Shaping a nanobody against ubiquitin-conjugating enzyme E2 C

A tryptophan closes the chain of ubiquitin-conjugating enzyme E2 C, the last residue in a run of two prolines and two tryptophans. The site studied here takes in that tail, an acidic loop and a neighbouring strand. Every structure and binding outcome below is computed, not measured.

Target sequence: MASQNRDPAAASVAASRKGAEPSGGAARGPVGKRLQQELMTLMMSGDKGISAFPESDNLFKWIGTIHGAAGTVYEDLRYKLSLEFPSGYPYNAPTVKFLTPCYHPNVDTQGNICLDILKDKWSALYDVRTILLSIQSLLGEPNIDSPLNTHAAELWKNPTDTEAGAAPPWW

Starting nanobody: QVQLVESGGGLVQAGDSLRLSCAASGRTSSLSRMGWFRQAPGKERERVASIRISSGRPDYADSVKGRFTISRDNAKRTLYLQMNTLKPEDTAVYYCAALSRTLDTYWGQGTQVTVSS

Structure prediction before any mutation:
Amino acid sequence: MASQNRDPAAASVAASRKGAEPSGGAARGPVGKRLQQELMTLMMSGDKGISAFPESDNLFKWIGTIHGAAGTVYEDLRYKLSLEFPSGYPYNAPTVKFLTPCYHPNVDTQGNICLDILKDKWSALYDVRTILLSIQSLLGEPNIDSPLNTHAAELWKNPTDTEAGAAPPWW
Amino acid sequence: QVQLVESGGGLVQAGDSLRLSCAASGRTSSLSRMGWFRQAPGKERERVASIRISSGRPDYADSVKGRFTISRDNAKRTLYLQMNTLKPEDTAVYYCAALSRTLDTYWGQGTQVTVSS
């Protein structure tokens, strides 16, 4: 995004580097309406093993939950994620991180996720549902050729050892 | 919330068998995995065997496959490790461990297994 003249979201970003400002007014703007629609869509979709909801009264920060799919090493495990929506959403990707420690080739120790749709392949057509489904799919189908966690990636190359890859390192 | 107590360790000779037990108490219904880990002197703790609570599916480290068997008595909430054909390199402190569905981790106090040649 080059420049956003007269964009209230851009002005809010310029006024605060710590993100303390964008509650009330931004929640009623176009980004807030989009996020309310995405919340309704997610609640009505019935997708198994994913959910998300705004944290407290902050529509621009959600807590998501992903259940590990049956047949994967993450089976029965429940992961919390944070989703933080920028003022330029949906044209800018949200920041998505694991809050629950996730030992996986494409997840680092700070919970950062290496997934192209969250970075250079982001599209304004994607929404929270798409993001959560994509991360759920990534858990069972990692990109082992460009890992953030090389030890986990090596374990995935030998499937009989991937149980250790689903738990914290001491598992 | 979950407490684990191991028993069954001891001193044995190479080729012998031992059976370790781990009694689990507390909120055991929240568990997704249980397992046995070991730590030899000067080495890092390593996974020996684990079991999925929902399916009973076991998994073993290559070094113990065919010699060790993990099992669980759901009614008694007890995890077992049957260790056959023990070798001196199996000498370690063995820990029972459990993992909740939300990835909380619980450890027992450990039980010493010593295998003399």

Numbering is sequential along each chain, without antibody conventions. Target residues are marked as such, and all others belong to the nanobody, whose binding loops are CDR1, CDR2 and CDR3. Each step mutates the template, the best design so far. Mutations made together share one outcome.

How does Arg33 to Tyr with Ser100 to Arg bind compared with the template?

Result: Far more weakly, by prediction, so the template stays. Arg33 in CDR1 hydrogen-bonds to the backbone of target Val73 and Glu75, pairs with target Glu163 and rests against target Trp171. Ser100 in CDR3 only grazes target Leu77. The variant has no reliable pose, plausibly because tyrosine lacks arginine's charge and multiple hydrogen-bond donors.

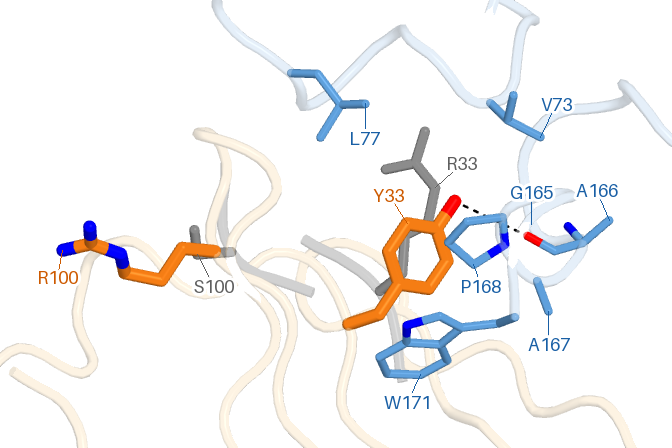
Arg33 to Tyr and Ser100 to Arg near target Val73, Leu77 and Trp171, with old side chains gray, new ones orange and target residues blue. Dashes in these pictures mark polar contacts in a single prediction; the description keeps to bonds found in a majority of the models.

What do Ser32 to Asn, Met34 to Leu and Gly35 to Leu do to the bound state?

Result: It is predicted to be greatly destabilised, and the mutations are dropped. In CDR1, Ser32 brushes target Asp76 and Leu77, while Met34 and Gly35 skim target Trp171. No dependable pose emerges. Such light contacts explain little, though leucine may not fit where glycine sat.

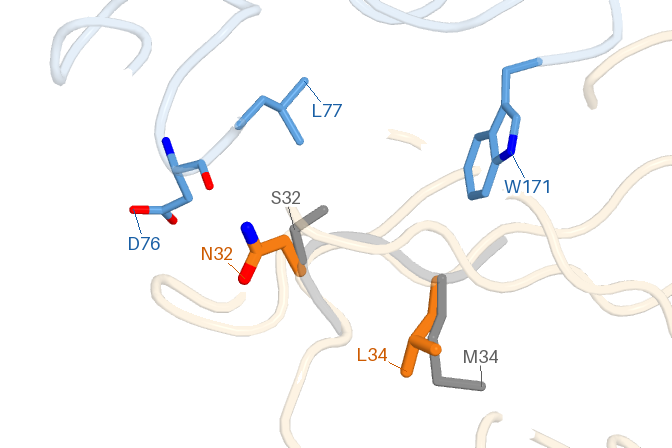
Ser32 to Asn and Met34 to Leu, overlaid on the template's pose beside target Asp76, Leu77 and Trp171.

Does Leu103 to Gly with Thr105 to Asp at least match the template?

Result: No, it is predicted to fall far short. In CDR3, Leu103 nestles among target Leu77, Tyr79, Thr100 and Pro168, and Thr105 meets target Trp170. Removing the leucine side chain and putting charge beside an aromatic ring could both hurt, and the variant cannot be placed with confidence.

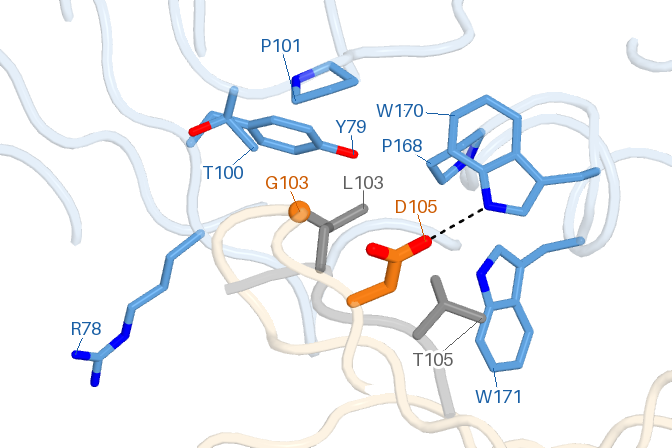
Leu103 to Gly and Thr105 to Asp near target Tyr79, Thr100, Pro168 and Trp170.

Are Asp59 to Phe, Arg101 to Phe and Leu103 to Tyr together enhancing, neutral or detrimental?

Result: Strongly detrimental to predicted affinity, so the template stands. Asp59 in CDR2 lies at the rim, by target Thr160 and Glu163. Arg101 in CDR3 forms a backbone-to-backbone hydrogen bond with target Arg78, despite their like charges. The new rings leave the pose uncertain, perhaps because tyrosine overfills the space Leu103 occupies.

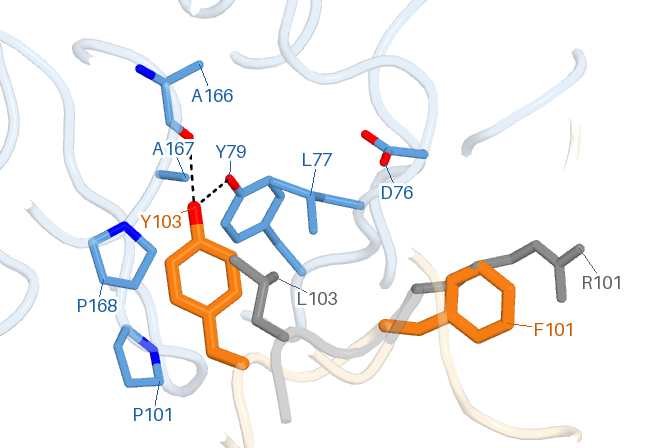
Leu103 to Tyr and Arg101 to Phe near target Leu77, Tyr79 and Pro168.

What is the binding outcome of Ser32 to Asp with Gly35 to Lys?

Result: A large predicted reduction, and neither is kept. No credible pose remains. Aspartate would bring negative charge toward target Asp76, and lysine would put a long, charged chain where glycine just reaches target Trp171.

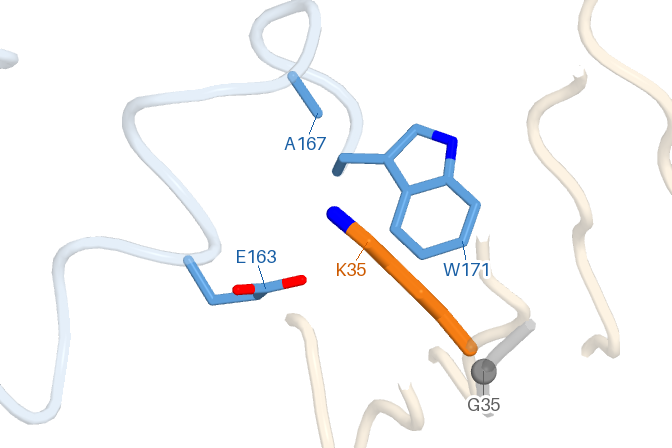
Gly35 to Lys, overlaid on the template's pose near target Glu163 and Trp171.

How does Ala97 to Asn with Leu99 to Pro rate as a modification?

Result: Very harmful to predicted binding, so it is discarded. In CDR3, Leu99 lies against target Trp171 and Ala97 grazes it. The variant finds no convincing pose. Proline may bend the loop and sacrifice leucine's packing, while asparagine adds polar bulk near the ring.

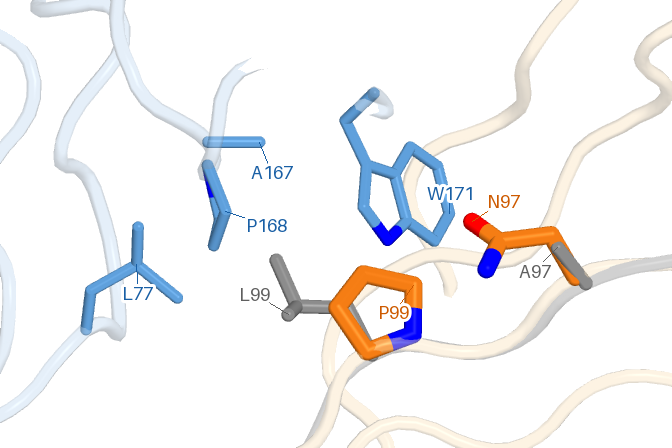
Leu99 to Pro and Ala97 to Asn, overlaid on the template's pose near target Leu77, Pro168 and Trp171.

How does binding with Gly35 to Thr, Arg52 to Tyr and Thr105 to Ile compare with the template's?

Result: It is predicted to be much weaker, with no trustworthy pose, and the template remains. Arg52 in CDR2 forms salt bridges with target Glu75 and Glu163 and a hydrogen bond to the backbone of target Thr72. Tyrosine cannot supply that charge, and the other mutations add bulk beside the target's tryptophans.

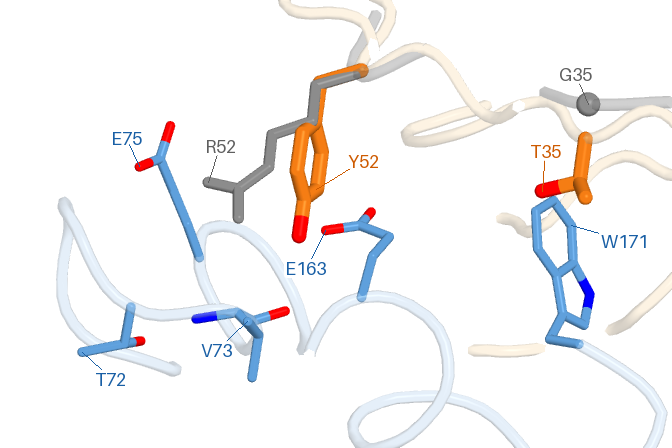
Arg52 to Tyr and Gly35 to Thr, overlaid on the template's pose near target Thr72, Glu75, Glu163 and Trp171.

How do Ser54 to Arg and Leu103 to Val affect the bound state?

Result: It is predicted to be stabilised, and this variant becomes the template. Ser54 in CDR2 offers target Asp76 a hydrogen bond, whereas arginine both packs against it and forms a salt bridge. Val103 gives up target Pro168 but still fits against target Leu77, Tyr79 and Thr100. The gain may come from meeting the acidic loop with positive charge while preserving the hydrophobic contact.

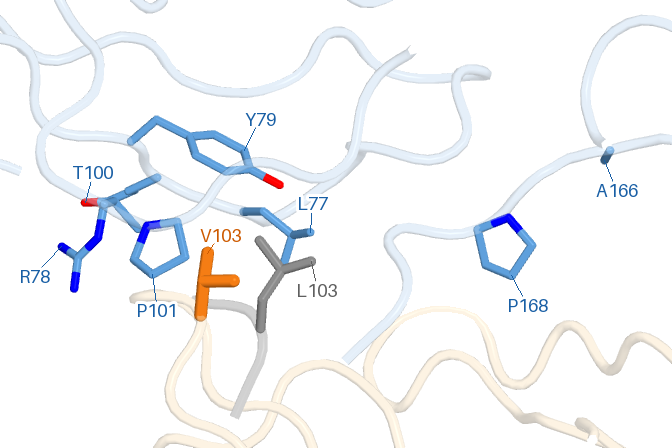
Leu103 to Val among target Leu77, Tyr79, Thr100 and Pro168.

Does Arg33 to Asn with Ala97 to Ile clear the bar set by the template?

Result: No, its predicted binding is far below it. In this template, Arg33 bonds to the backbone of target Val73 and Glu75 and lies against target Leu77 and Trp171, while Ala97 also packs against that tryptophan. The variant's pose is unresolved. Asparagine is probably too short to span these contacts, and isoleucine may crowd the ring.

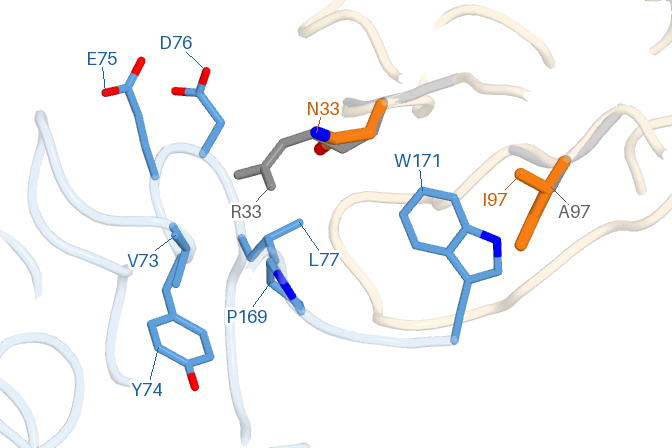
Arg33 to Asn and Ala97 to Ile, overlaid on the template's pose near target Val73, Glu75, Leu77 and Trp171.

Is Arg54 to Lys with Ser100 to Tyr enhancing, neutral or detrimental?

Result: Heavily detrimental to computed affinity, so the template is unchanged. Lysine keeps the charge facing target Asp76 but lacks arginine's broad, flat tip. Tyrosine greatly enlarges a residue that hardly reaches target Leu77. Without a reliable pose, the cause stays open.

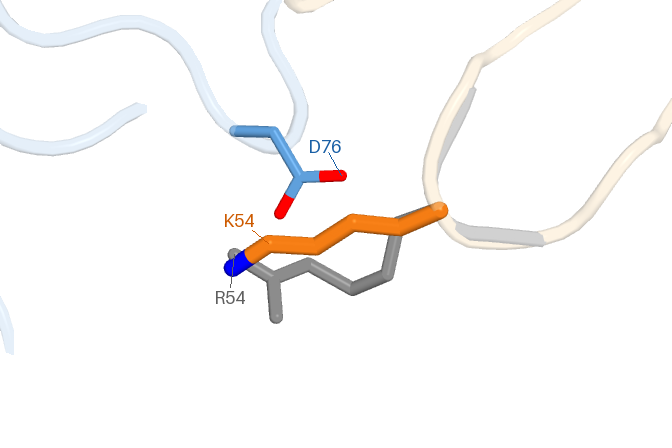
Arg54 to Lys, overlaid on the template's pose beside target Asp76.

What happens to binding with Asp59 to Trp and Leu99 to Trp?

Result: A steep predicted reduction, and both are dropped. Asp59 only brushes target Glu163, while Trp59 packs and hydrogen-bonds with target Asp161. Trp99 keeps target Trp171 but trades target Leu77 for Pro168. The whole pose moves, suggesting that the large rings gain their contacts at the expense of the overall fit.

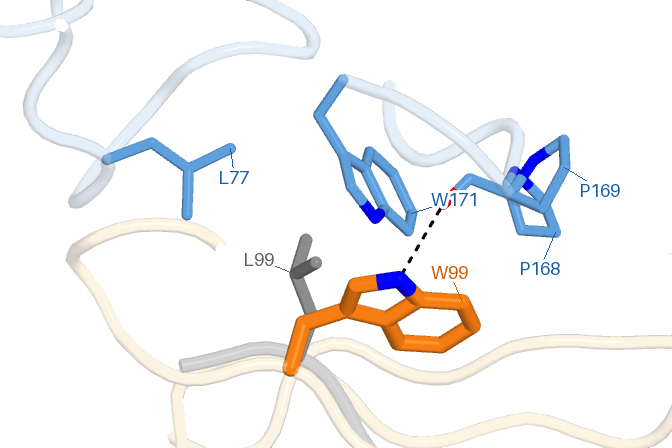
Leu99 to Trp near target Leu77, Pro168, Pro169 and Trp171.

How does Asp59 to Glu with Ser100 to Glu rate?

Result: Very harmful, by prediction, and the template stays. The original residues make only glancing contact with target Glu163 and Leu77, which does not explain why the pose becomes uncertain. Extra negative charge may be unwelcome at an already acidic site.

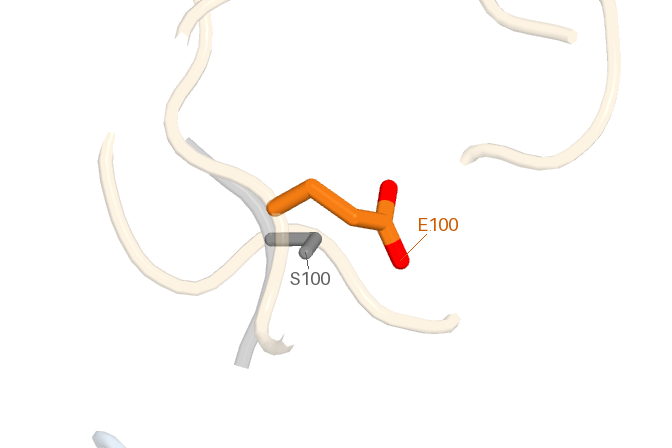
Ser100 to Glu, overlaid on the template's pose, with no target residue close enough to draw.

How does Arg54 to Ser with Thr105 to Asp bind relative to the template?

Result: Much more weakly in the prediction, so neither is kept. Ser54 retains a hydrogen bond to target Asp76, but arginine's salt bridge and packing disappear. Thr105 sits against target Trp171, whereas Asp105 merely skims target Trp170. Both the acidic loop and the tail lose contact, and either loss could matter.

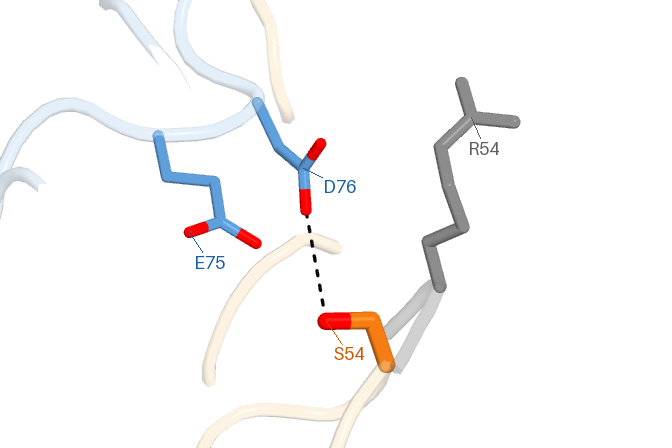
Arg54 to Ser beside target Glu75 and Asp76.

What impact do Arg52 to Lys and Ala97 to Gly have on the bound state?

Result: It is predicted to be stabilised, making this the new template. Locally, contact lessens: Lys52 only grazes target Glu75, where arginine forms a salt bridge, and Gly97 eases away from target Trp171. Elsewhere, framework Glu44 gains packing with target Thr162, Glu46 with target Asp161, and Arg47 makes a backbone-to-backbone hydrogen bond with that same aspartate. Extra room at position 97 may let the framework settle against this helix.

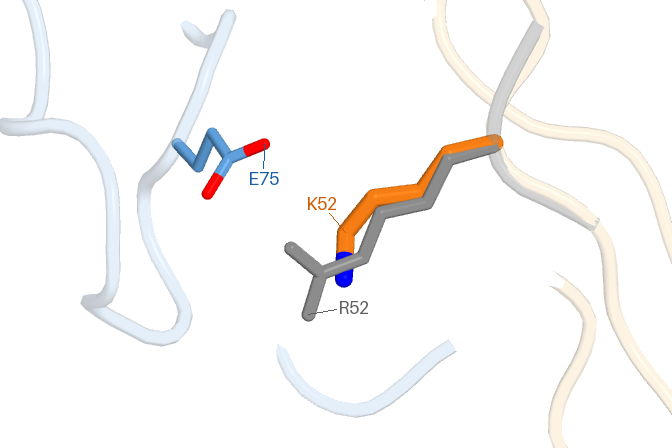
Arg52 to Lys beside target Glu75, with the old binder overlaid on the new pose.

Does Arg101 to Tyr with Thr105 to Arg hold up against the template?

Result: No, it is predicted to fall far short. Tyr101 loses the backbone bond to target Arg78 and rests on target Glu163 instead. Arg105 keeps target Trp171 but loses threonine's contact with target Pro168. As the pose moves, Arg33, Phe37 and Glu44 lose their respective contacts with target Pro169, Gly165 and Thr162. The bond to the strand may help hold the nanobody in register.

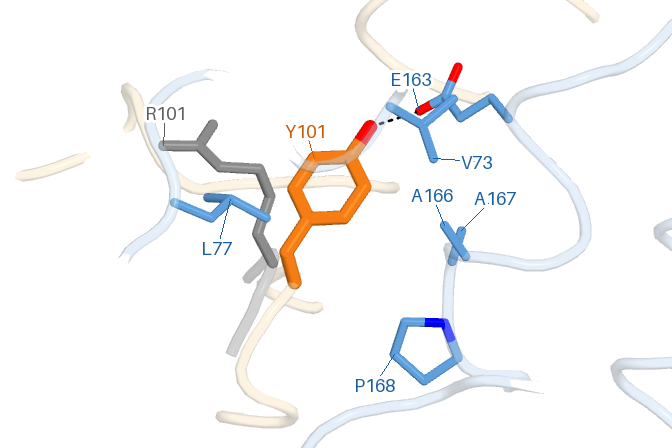
Arg101 to Tyr near target Leu77, Glu163 and Pro168, with the old binder overlaid on the new pose.

Are Lys52 to His, Arg101 to Tyr and Thr102 to Val together enhancing, neutral or detrimental?

Result: Severely detrimental to predicted affinity, and the template stands. Lys52 lightly touches target Glu75, Arg101 bonds to the backbone of target Arg78, and Thr102 in CDR3 brushes target Arg78 and Thr100. No firm pose is found. Every variant with a ring at position 101 has fared badly, though always alongside other mutations.

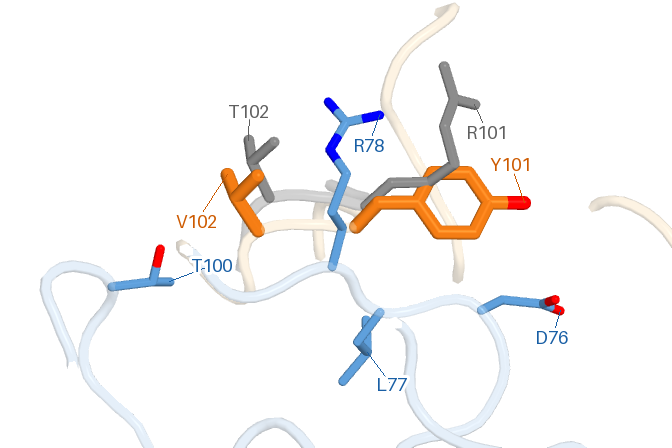
Arg101 to Tyr and Thr102 to Val, overlaid on the template's pose near target Leu77, Arg78 and Thr100.

What is the binding outcome of Lys52 to Arg, Arg101 to Lys and Thr102 to Asp?

Result: A predicted improvement, and all are kept. Arg52 restores the salt bridge to target Glu75. Lys101 preserves the backbone bond to target Arg78 without the close approach of like charges, and Asp102 turns a faint contact with that arginine into a salt bridge. Better charge matching plausibly outweighs the loss of framework Ala61's packing against target Asp161.

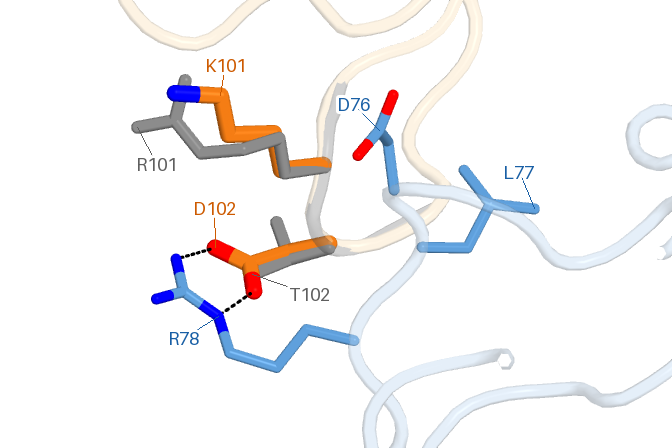
Arg101 to Lys and Thr102 to Asp beside target Asp76, Leu77 and Arg78.

This last template is the best design overall, with a confidently modelled interface and far better predicted binding than the start. It carries Ser54 to Arg, Ala97 to Gly, Arg101 to Lys, Thr102 to Asp and Leu103 to Val.

Final nanobody: QVQLVESGGGLVQAGDSLRLSCAASGRTSSLSRMGWFRQAPGKERERVASIRIRSGRPDYADSVKGRFTISRDNAKRTLYLQMNTLKPEDTAVYYCGALSKDVDTYWGQGTQVTVSS

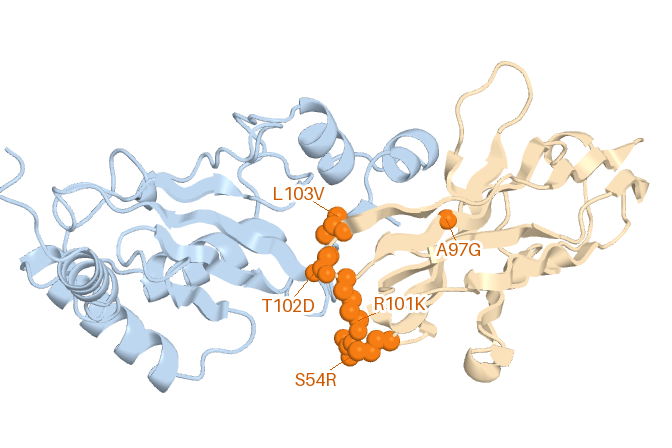
The whole final complex, with the target pale blue, the binder pale orange and side chains that differ from the start as orange spheres.

What does this target want from a binder? The predictions favor enclosing target Trp171 with Arg33, Leu99, Thr105 and framework Phe37, Arg47 and Trp107, plus a hydrogen bond from Ser50, while positions 35 and 97 stay small. Arg33 also links the tail to the acidic loop through backbone hydrogen bonds. That loop, at target Glu75 and Asp76, is best met by arginines at 52 and 54, although lysine at 52 also appears in an improved design.

Along the strand, the predictions favor a backbone bond from Lys101 and a negative charge at 102, both directed at target Arg78, with a compact hydrophobic residue at 103 against target Leu77, Tyr79 and Thr100. They disfavor replacing Arg33, enlarging Gly35 or Ser100, placing aromatic rings at 99, 101 or 103, and putting charge at 105. Since no mutation is tested alone, these preferences are inferred from combinations.